The target is a HIT domain-containing protein, a member of the histidine triad family. Its binding site combines the exposed edge of a β-strand with a neighboring helical surface of hydrophobic and acidic residues and a nearby loop.

Target sequence: MSDCIFCKIVAGEIPGFKVYEDQETLAFLDVMPRSRGMCIVVPKKHYHRFDEDMDTSSKAFDAAIVVAEKIQRSLNPLAIFFSVLEAQVPHFHVRVYPAYQDSIPLIENKPMEVDQKQLMSLAEKIRSVEVGWKRKERVVEVVREVKAEKPAEEPRKTSGSSWAKRMEDLA

The starting design is a minibinder of 72 residues: GERVVDVLIEYLLEAKERLKEVNLVILIMPAKGIDVEKVKEKYKDFPNIRVQRKGEYIRIMVGEKPEKYLNQ

The predicted pose of the binder on its target:
């Protein structure tokens, strides 16, 4: 807790390159990024795993989606990766990885070299994007309680070629 | 474990709806404690959802043209 680097960033004891903040979450640039604009989204509350506080983790993921939209609009990636990995810092976090090519920017890859001025400039570019997101919290929580059986009723995403590829891949 | 995956898939579906300009959103999470084949079976009829195990991790992909990332 007091030795946790993410807790220190939340408390303002260590400066972070912030891109988003609300009452329960903070997002900032990874200073050892695997892709340009890679961000870390943390709950301000300290806990280790996603399932130790599902409500707080849910809000952290909502913030991660907001951050991803800021990244999409400012940096134009081809794809966006989220990761929920436990291994390095024992404070729950979601990493948001923009991908600009066909390669996956995995945490195991060698980090990019960046300096403080690059990070400050990039954080402002991402932060300044206004996202008109309003949390559909009722929908997410209702779906989570009911979700165990219910994606089948929303079939609007079916396309012939995409469907055929997905069935082959899932097999 | 698999209920956590269901929740995360709902977040990925919402993410893809909001991130209209990217083709694909992907979640990477630990495979530990998750019956990946059971999850794959549950979502087999959702053509926009792909679940794949890669070593110690699960990749959940929502969107189109995931083939670019399948072998990495």
């Amino acid at each position: 807790m007091s030795d946790c680097i993410f807790c220190k960033i939340v408390a303002g004891e260590i400066p972070g390159f912030k891109v988003y903040e609300d009452q329960e979450t903070l997002a900032f640039l990874d200073v050892m990024p695997r892709s340009r604009g890679m961000c870390i989204v943390v709950p301000k509350k300290h806990y280790h795993r996603f399932d130790e506080d599902m409500d707080t983790s849910s809000k952290a993921f909502d913030a991660a989606i907001v951050v991803a939209e800021k990244i999409q609009r400012s940096l134009n990636p081809l794809a966006i990766f989220f990761s929920v990995l436990e291994a390095q810092v024992p404070h729950f976090h979601v990493r948001v990885y923009p991908a600009y090519q066909d390669s996956i920017p995995l945490i195991e890859n060698k980090p990019m070299e960046v300096d403080q001025k690059q990070l400050m400039s990039l954080a402002e570019k991402i932060r300044s994007v206004e996202v008109g997101w309003k949390r559909k919290e009722r929908v997410v929580e209702v779906v989570r309680e009911v979700k165990a059986e219910k994606p089948a009723e929303e079939p609007r995403k079916t396309s012939g070629s995409s469907w055929a590829k997905r069935m082959e891949d899932l097999a | 474990g698999e209920r956590v995956v269901d929740v995360l898939i709902e977040y990925l579906l919402e993410a893809k709806e909001r991130l209209k300009e990217v083709n694909l959103v992907i979640l990477i999470m630990p495979a530990k404690g998750i019956d990946v084949e059971k999850v794959k079976e549950k979502y087999k009829d959702f053509p926009n959802i792909r679940v794949q195990r890669k070593g110690e991790y699960i990749r959940i992909m929502v969107g189109e043209k995931p083939e670019k990332y399948l072998n990495q």

The binder's first strand pairs with the target strand around I80 and F82, while its first helix lies across target F50, F61 and I65. The loop connecting that helix and strand meets target Q72, and the binder's C-terminal end reaches target D102 to I104. All structures and binding effects described here are computed rather than measured. Each round makes one substitution in the baseline, the best binder up to that point.

## Round 1: N23→E

N23→E, in the connecting loop, leaves predicted affinity about the same. Both residues form a backbone hydrogen bond with target L78, although the pose shifts. A main-chain contact probably makes few demands on the side chain. The baseline keeps N23.

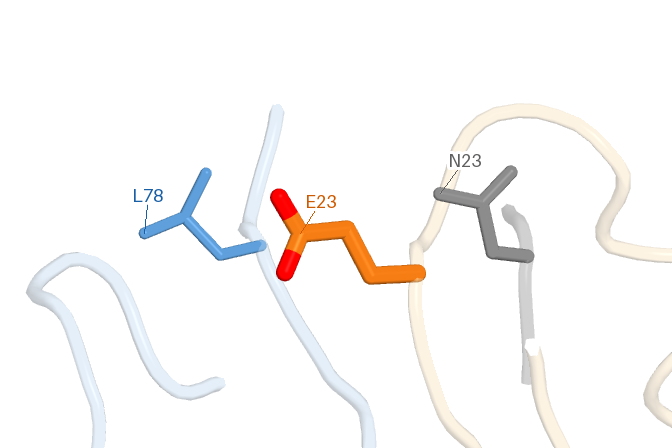
N23→E beside target L78, with the old side chain in gray, the new one in orange and target residues in blue. Throughout, dashed lines are the polar contacts of just the one model drawn; some don't hold up in repeat predictions, and the text doesn't count them.

## Round 2: R18→F

R18→F, in the first helix, is predicted to diminish binding. Arginine lies against target I65 and W133 and forms a salt bridge with E69. Phenylalanine touches all of these and adds target V131 in a shifted pose, but it cannot pair with a charge. The extra nonpolar contact apparently does not make up for that loss.

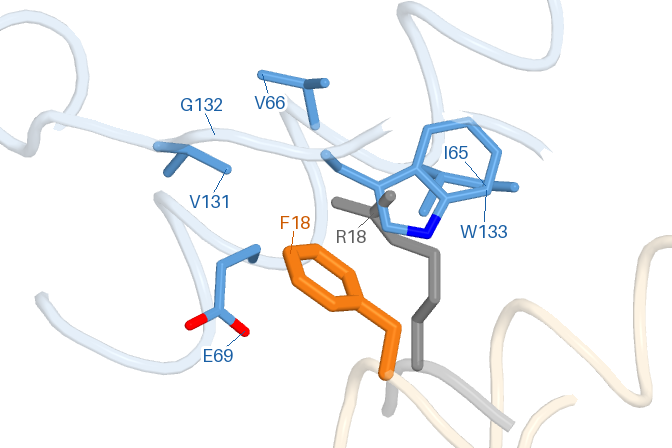
R18→F with target I65, E69, V131 and W133.

## Round 3: I26→L

The predicted effect of I26→L, in the first strand, is neutral. Despite a shift in pose, leucine preserves the backbone hydrogen bonds to target I80 and F82 and the contact with F81. Where the side chain branches seems to matter little.

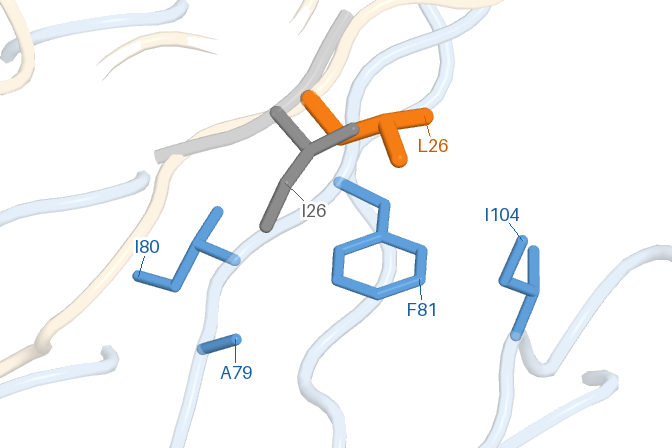
I26→L with target A79, I80, F81 and I104.

## Round 4: L12→Y

L12→Y, in the first helix, is strongly disfavored by the calculation. Leucine rests against target F82, whereas tyrosine finds no stable partner. The pose shifts, and binder Y11 loses its hydrogen bond to target S58. The larger, polar-tipped ring probably does not fit the space that leucine fills.

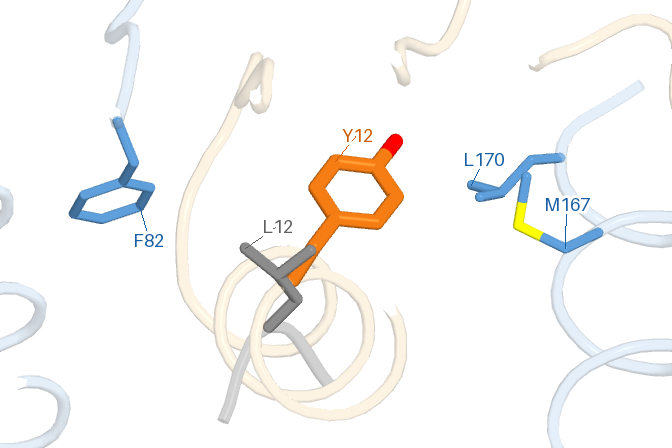
L12→Y with target F82, M167 and L170.

## Round 5: L8→F

L8→F, one helical turn earlier, is predicted to boost binding. Phenylalanine retains leucine's contacts with target F50 and F61 and also reaches V84. Its ring likely fills this aromatic, hydrophobic patch more completely. F8 joins the baseline.

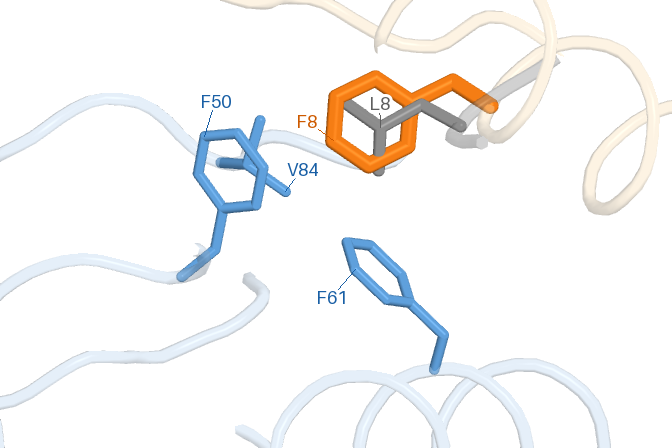
L8→F with target F50, F61 and V84.

## Round 6: L13→M

With L13→M, in the first helix, predicted affinity is essentially unchanged. In the baseline, leucine touches M167 near the target's C-terminus, while methionine makes no lasting contact. That interaction therefore looks dispensable. L13 stays.

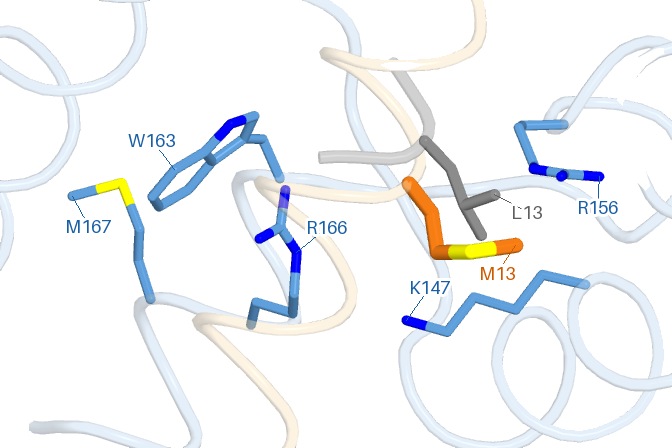
L13→M with target W163, R166 and M167.

## Round 7: L13→S

L13→S has a negative predicted effect. The contact with target M167 disappears, as does one between binder Q72 and target S103. Since methionine gives up M167 at no apparent cost, serine's polarity and weaker preference for helices are likelier causes.

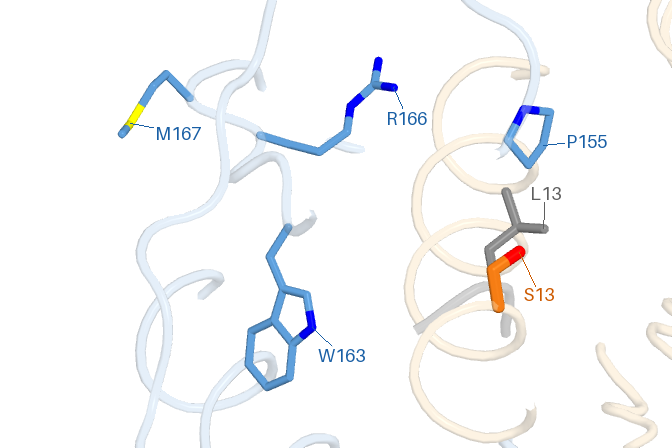
L13→S with target P155, W163, R166 and M167.

## Round 8: L19→H

L19→H, in the connecting loop, is predicted to diminish binding sharply. Leucine nestles against target A68, E69 and Q72. With histidine the complex cannot be modelled reliably, so its contacts are unknown. A polar ring may be a poor replacement for an aliphatic group against this target helix.

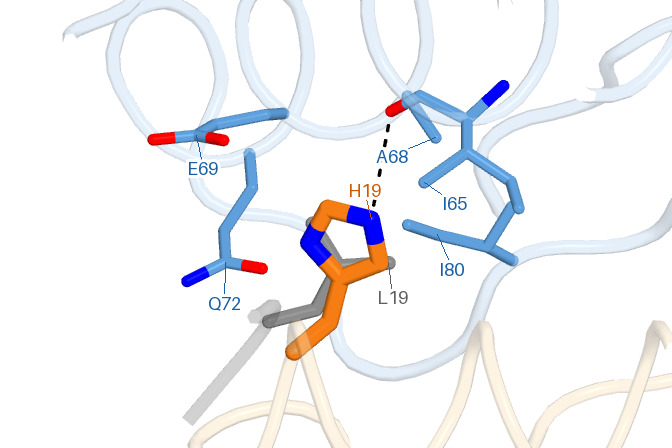
L19→H with target I65, A68, E69, Q72 and I80.

## Round 9: L13→D

Predicted affinity is much lower with L13→D. Aspartate loses the contact with target M167, gains no stable replacement, and the pose shifts. Taken together, the variants suggest that position 13 needs a hydrophobic, helix-friendly residue, perhaps to support the binder's own fold.

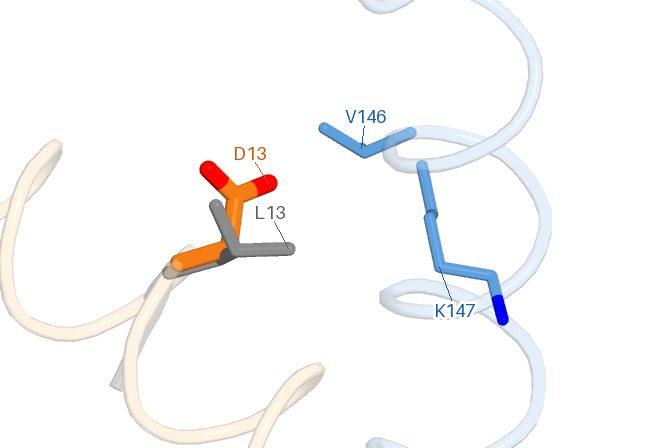
L13→D with target V146 and K147, the old binder superimposed on the new pose.

## Round 10: E10→K

The calculation is indifferent to E10→K, in the first helix. Glutamate has no consistent target partner, while lysine touches target R138 and brings two positive charges together. Contact and repulsion may cancel, or both may be minor. The baseline keeps E10.

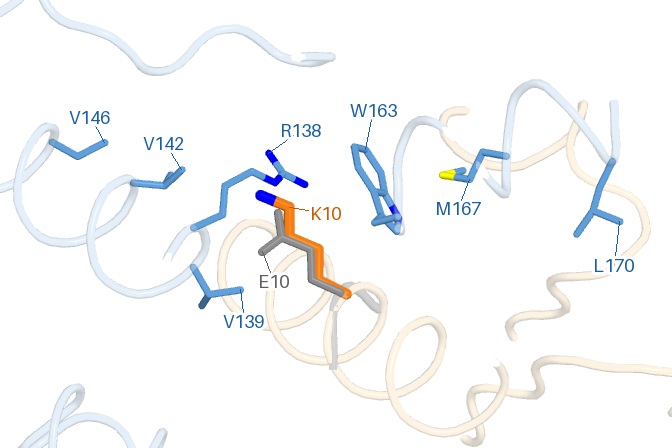
E10→K with target R138, V139, V142 and V146.

## Round 11: A15→L

A15→L, in the first helix, has a strongly negative predicted effect. Both residues touch target I65 and F82, but with leucine the pose shifts, and binder E14 loses its contact with target I65 and its salt bridge to R138. The added bulk probably pushes the helix out of a close fit.

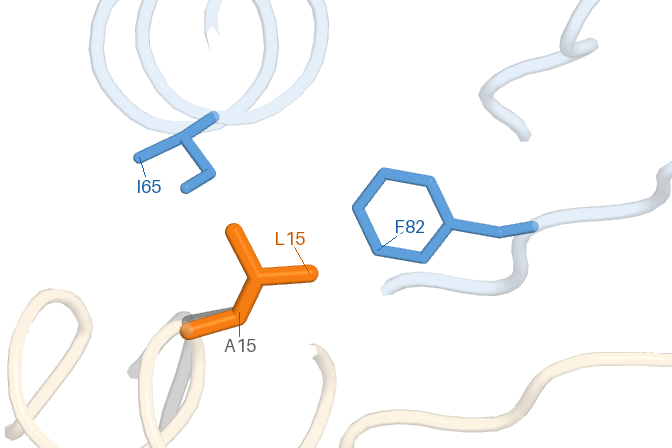
A15→L with target I65 and F82.

## Round 12: V7→L

V7→L, also in the first helix, makes little difference to predicted affinity. Valine has no persistent target contact in this baseline, and leucine reaches target V143 in a shifted pose. This contact outside the main site seems to add little, and V7 is retained.

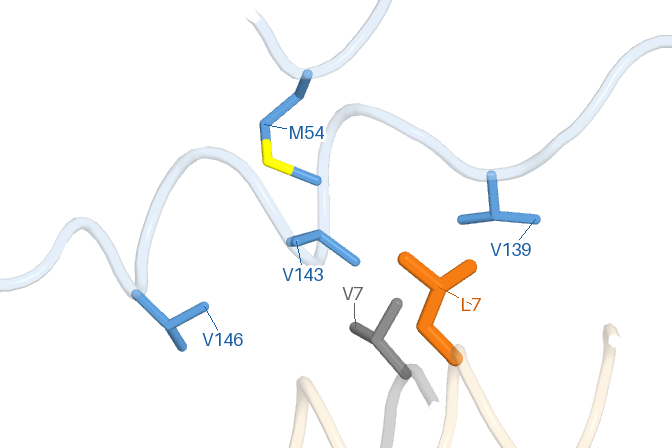
V7→L with target M54, V139, V143 and V146.

## Round 13: V25→Y

The calculation heavily disfavors V25→Y, in the first strand. Either side chain only grazes target I80 and F82, but with tyrosine, binder K20, E21 and V22 lose their backbone hydrogen bonds to target Q72. The large ring may act indirectly by displacing the connecting loop.

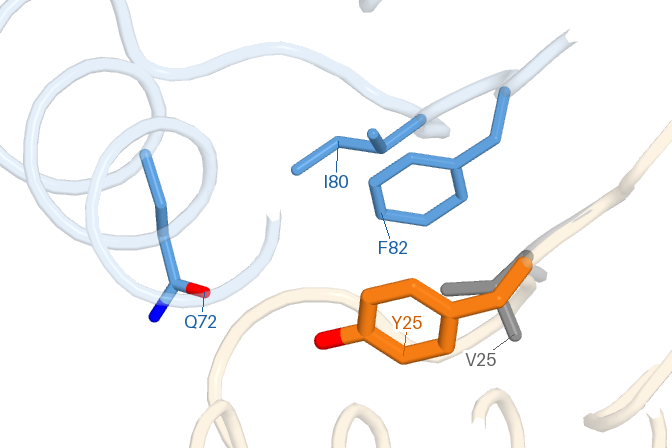
V25→Y with target Q72, I80 and F82.

## Round 14: Y43→E

Y43→E, in the second helix, is predicted to leave binding much as it is. Neither residue engages the target consistently, which probably explains why so large a chemical change is tolerated. It is not carried forward.

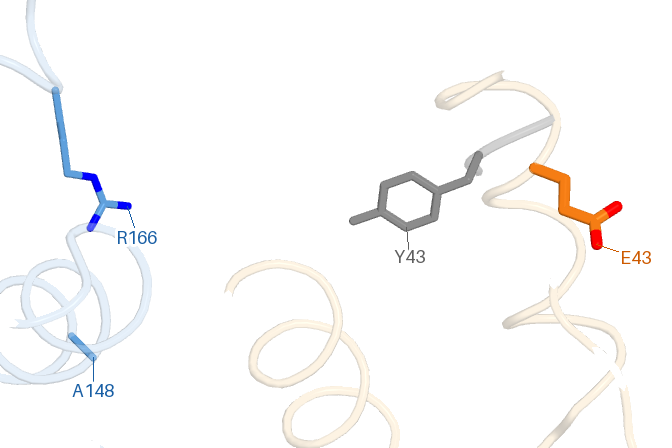
Y43→E with target A148 and R166.

## Round 15: Y11→K

Predicted affinity is higher with Y11→K, in the first helix. Like tyrosine, lysine hydrogen-bonds to target S58 and lies against F61, and it adds a salt bridge to D62. The pose shifts, bringing binder P30 against target F50 while binder E14 loses target I65 and R138. The new charge pair plausibly drives the gain. K11 joins F8 in the baseline.

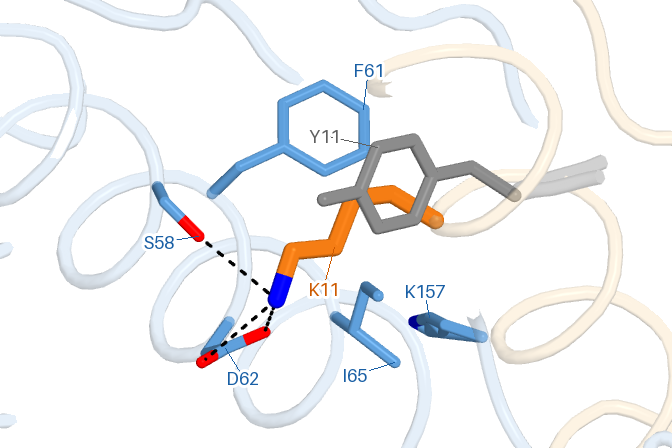
Y11→K with target S58, F61, D62 and I65.

## Round 16: E14→R

E14→R, in the first helix, is disfavored by the calculation. Glutamate sits near the similarly charged target D62, so reversing the charge might seem helpful, but arginine forms no stable contact with the target. The contacts do not explain the decline. One possibility is that E14 stabilizes its own helix between binder K11 and R18, where arginine would crowd positive charges.

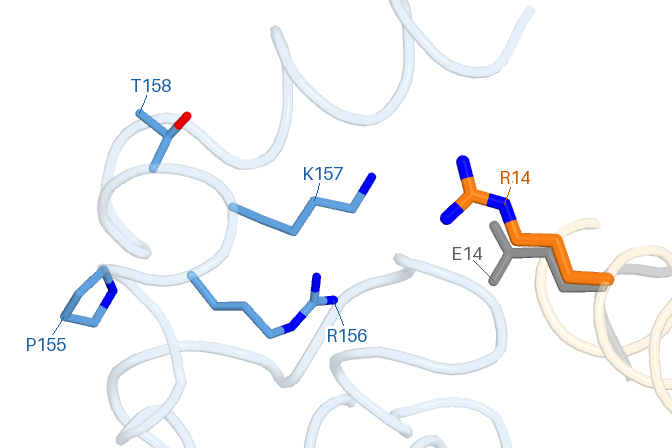
E14→R with target P155, R156, K157 and T158.

## Round 17: I26→G

The predicted effect of I26→G, in the first strand, is positive. Glycine gives up the contact with target F81 but keeps the backbone hydrogen bonds to I80 and F82. As the pose shifts, binder L24 meets target F81, binder L27 meets target S83, and binder Q72 meets target E108. Glycine usually suits strands poorly, but here it may permit a fit that both isoleucine and leucine obstruct. G26 enters the baseline.

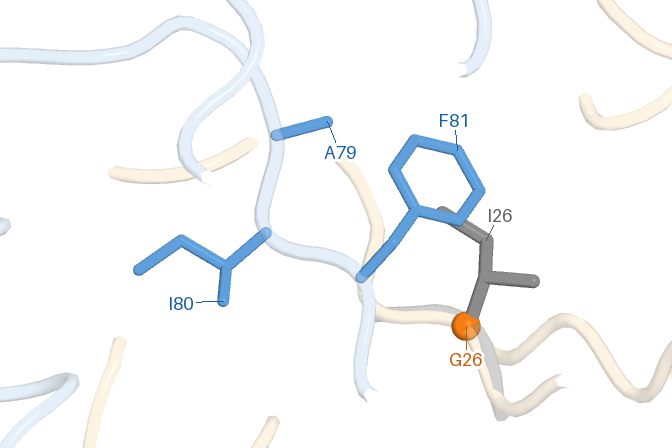
I26→G with target A79, I80 and F81.

## Round 18: I28→A

I28→A, further along the strand, leaves predicted affinity roughly level. In a shifted pose, alanine keeps the backbone hydrogen bonds to target F82 and V84 and the contact with L85, trading L106 for S83. Backbone pairing again seems more important than side-chain bulk. The baseline keeps I28.

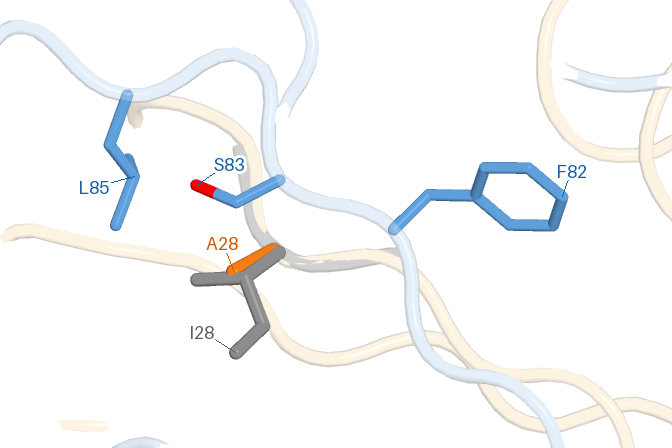
I28→A with target F82, S83 and L85, the old binder superimposed on the new pose.

## Final design

The best design carries L8→F, Y11→K and I26→G. Its predicted affinity is much higher than that of the starting design, and its interface is modelled with confidence.

Final sequence: GERVVDVFIEKLLEAKERLKEVNLVGLIMPAKGIDVEKVKEKYKDFPNIRVQRKGEYIRIMVGEKPEKYLNQ

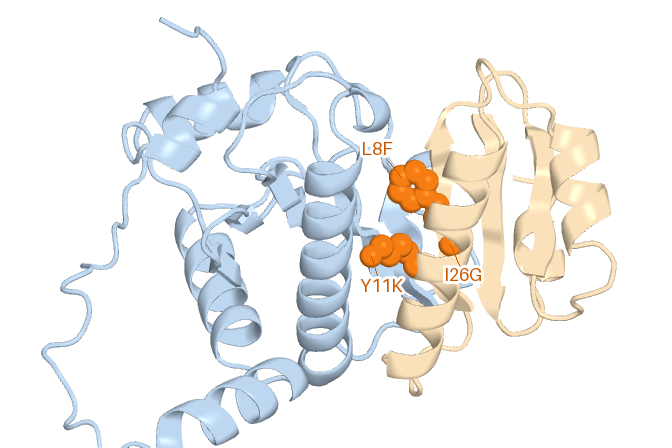
The final complex, with the target in pale blue, the binder in pale orange and side chains that differ from the start as orange spheres.

## What the target wants

The predictions favor a binder that pairs its backbone with target L78, I80, F82 and V84 through positions 23, 24, 26 and 28. Large side chains appear unnecessary at 26 and 28: glycine is the best residue tried at the former, and alanine is tolerated at the latter. In the connecting loop, the favored arrangement sets binder L19 against the target helix and bonds the backbone of residues 20 to 22 to target Q72.

Along the binder's first helix, the calculation prefers an aromatic ring at 8 for target F50, F61 and V84, leucine at 12 for target F82, and a small residue at 15 against target I65. Positive side chains at 11 and 18 complement target D62 and E69. The binder's C-terminal contacts with target D102 to I104 persist, but no round tests them.

The predictions argue against added bulk at binder positions 12, 15 and 25, serine or aspartate at 13, arginine at 14, phenylalanine at 18 and histidine at 19.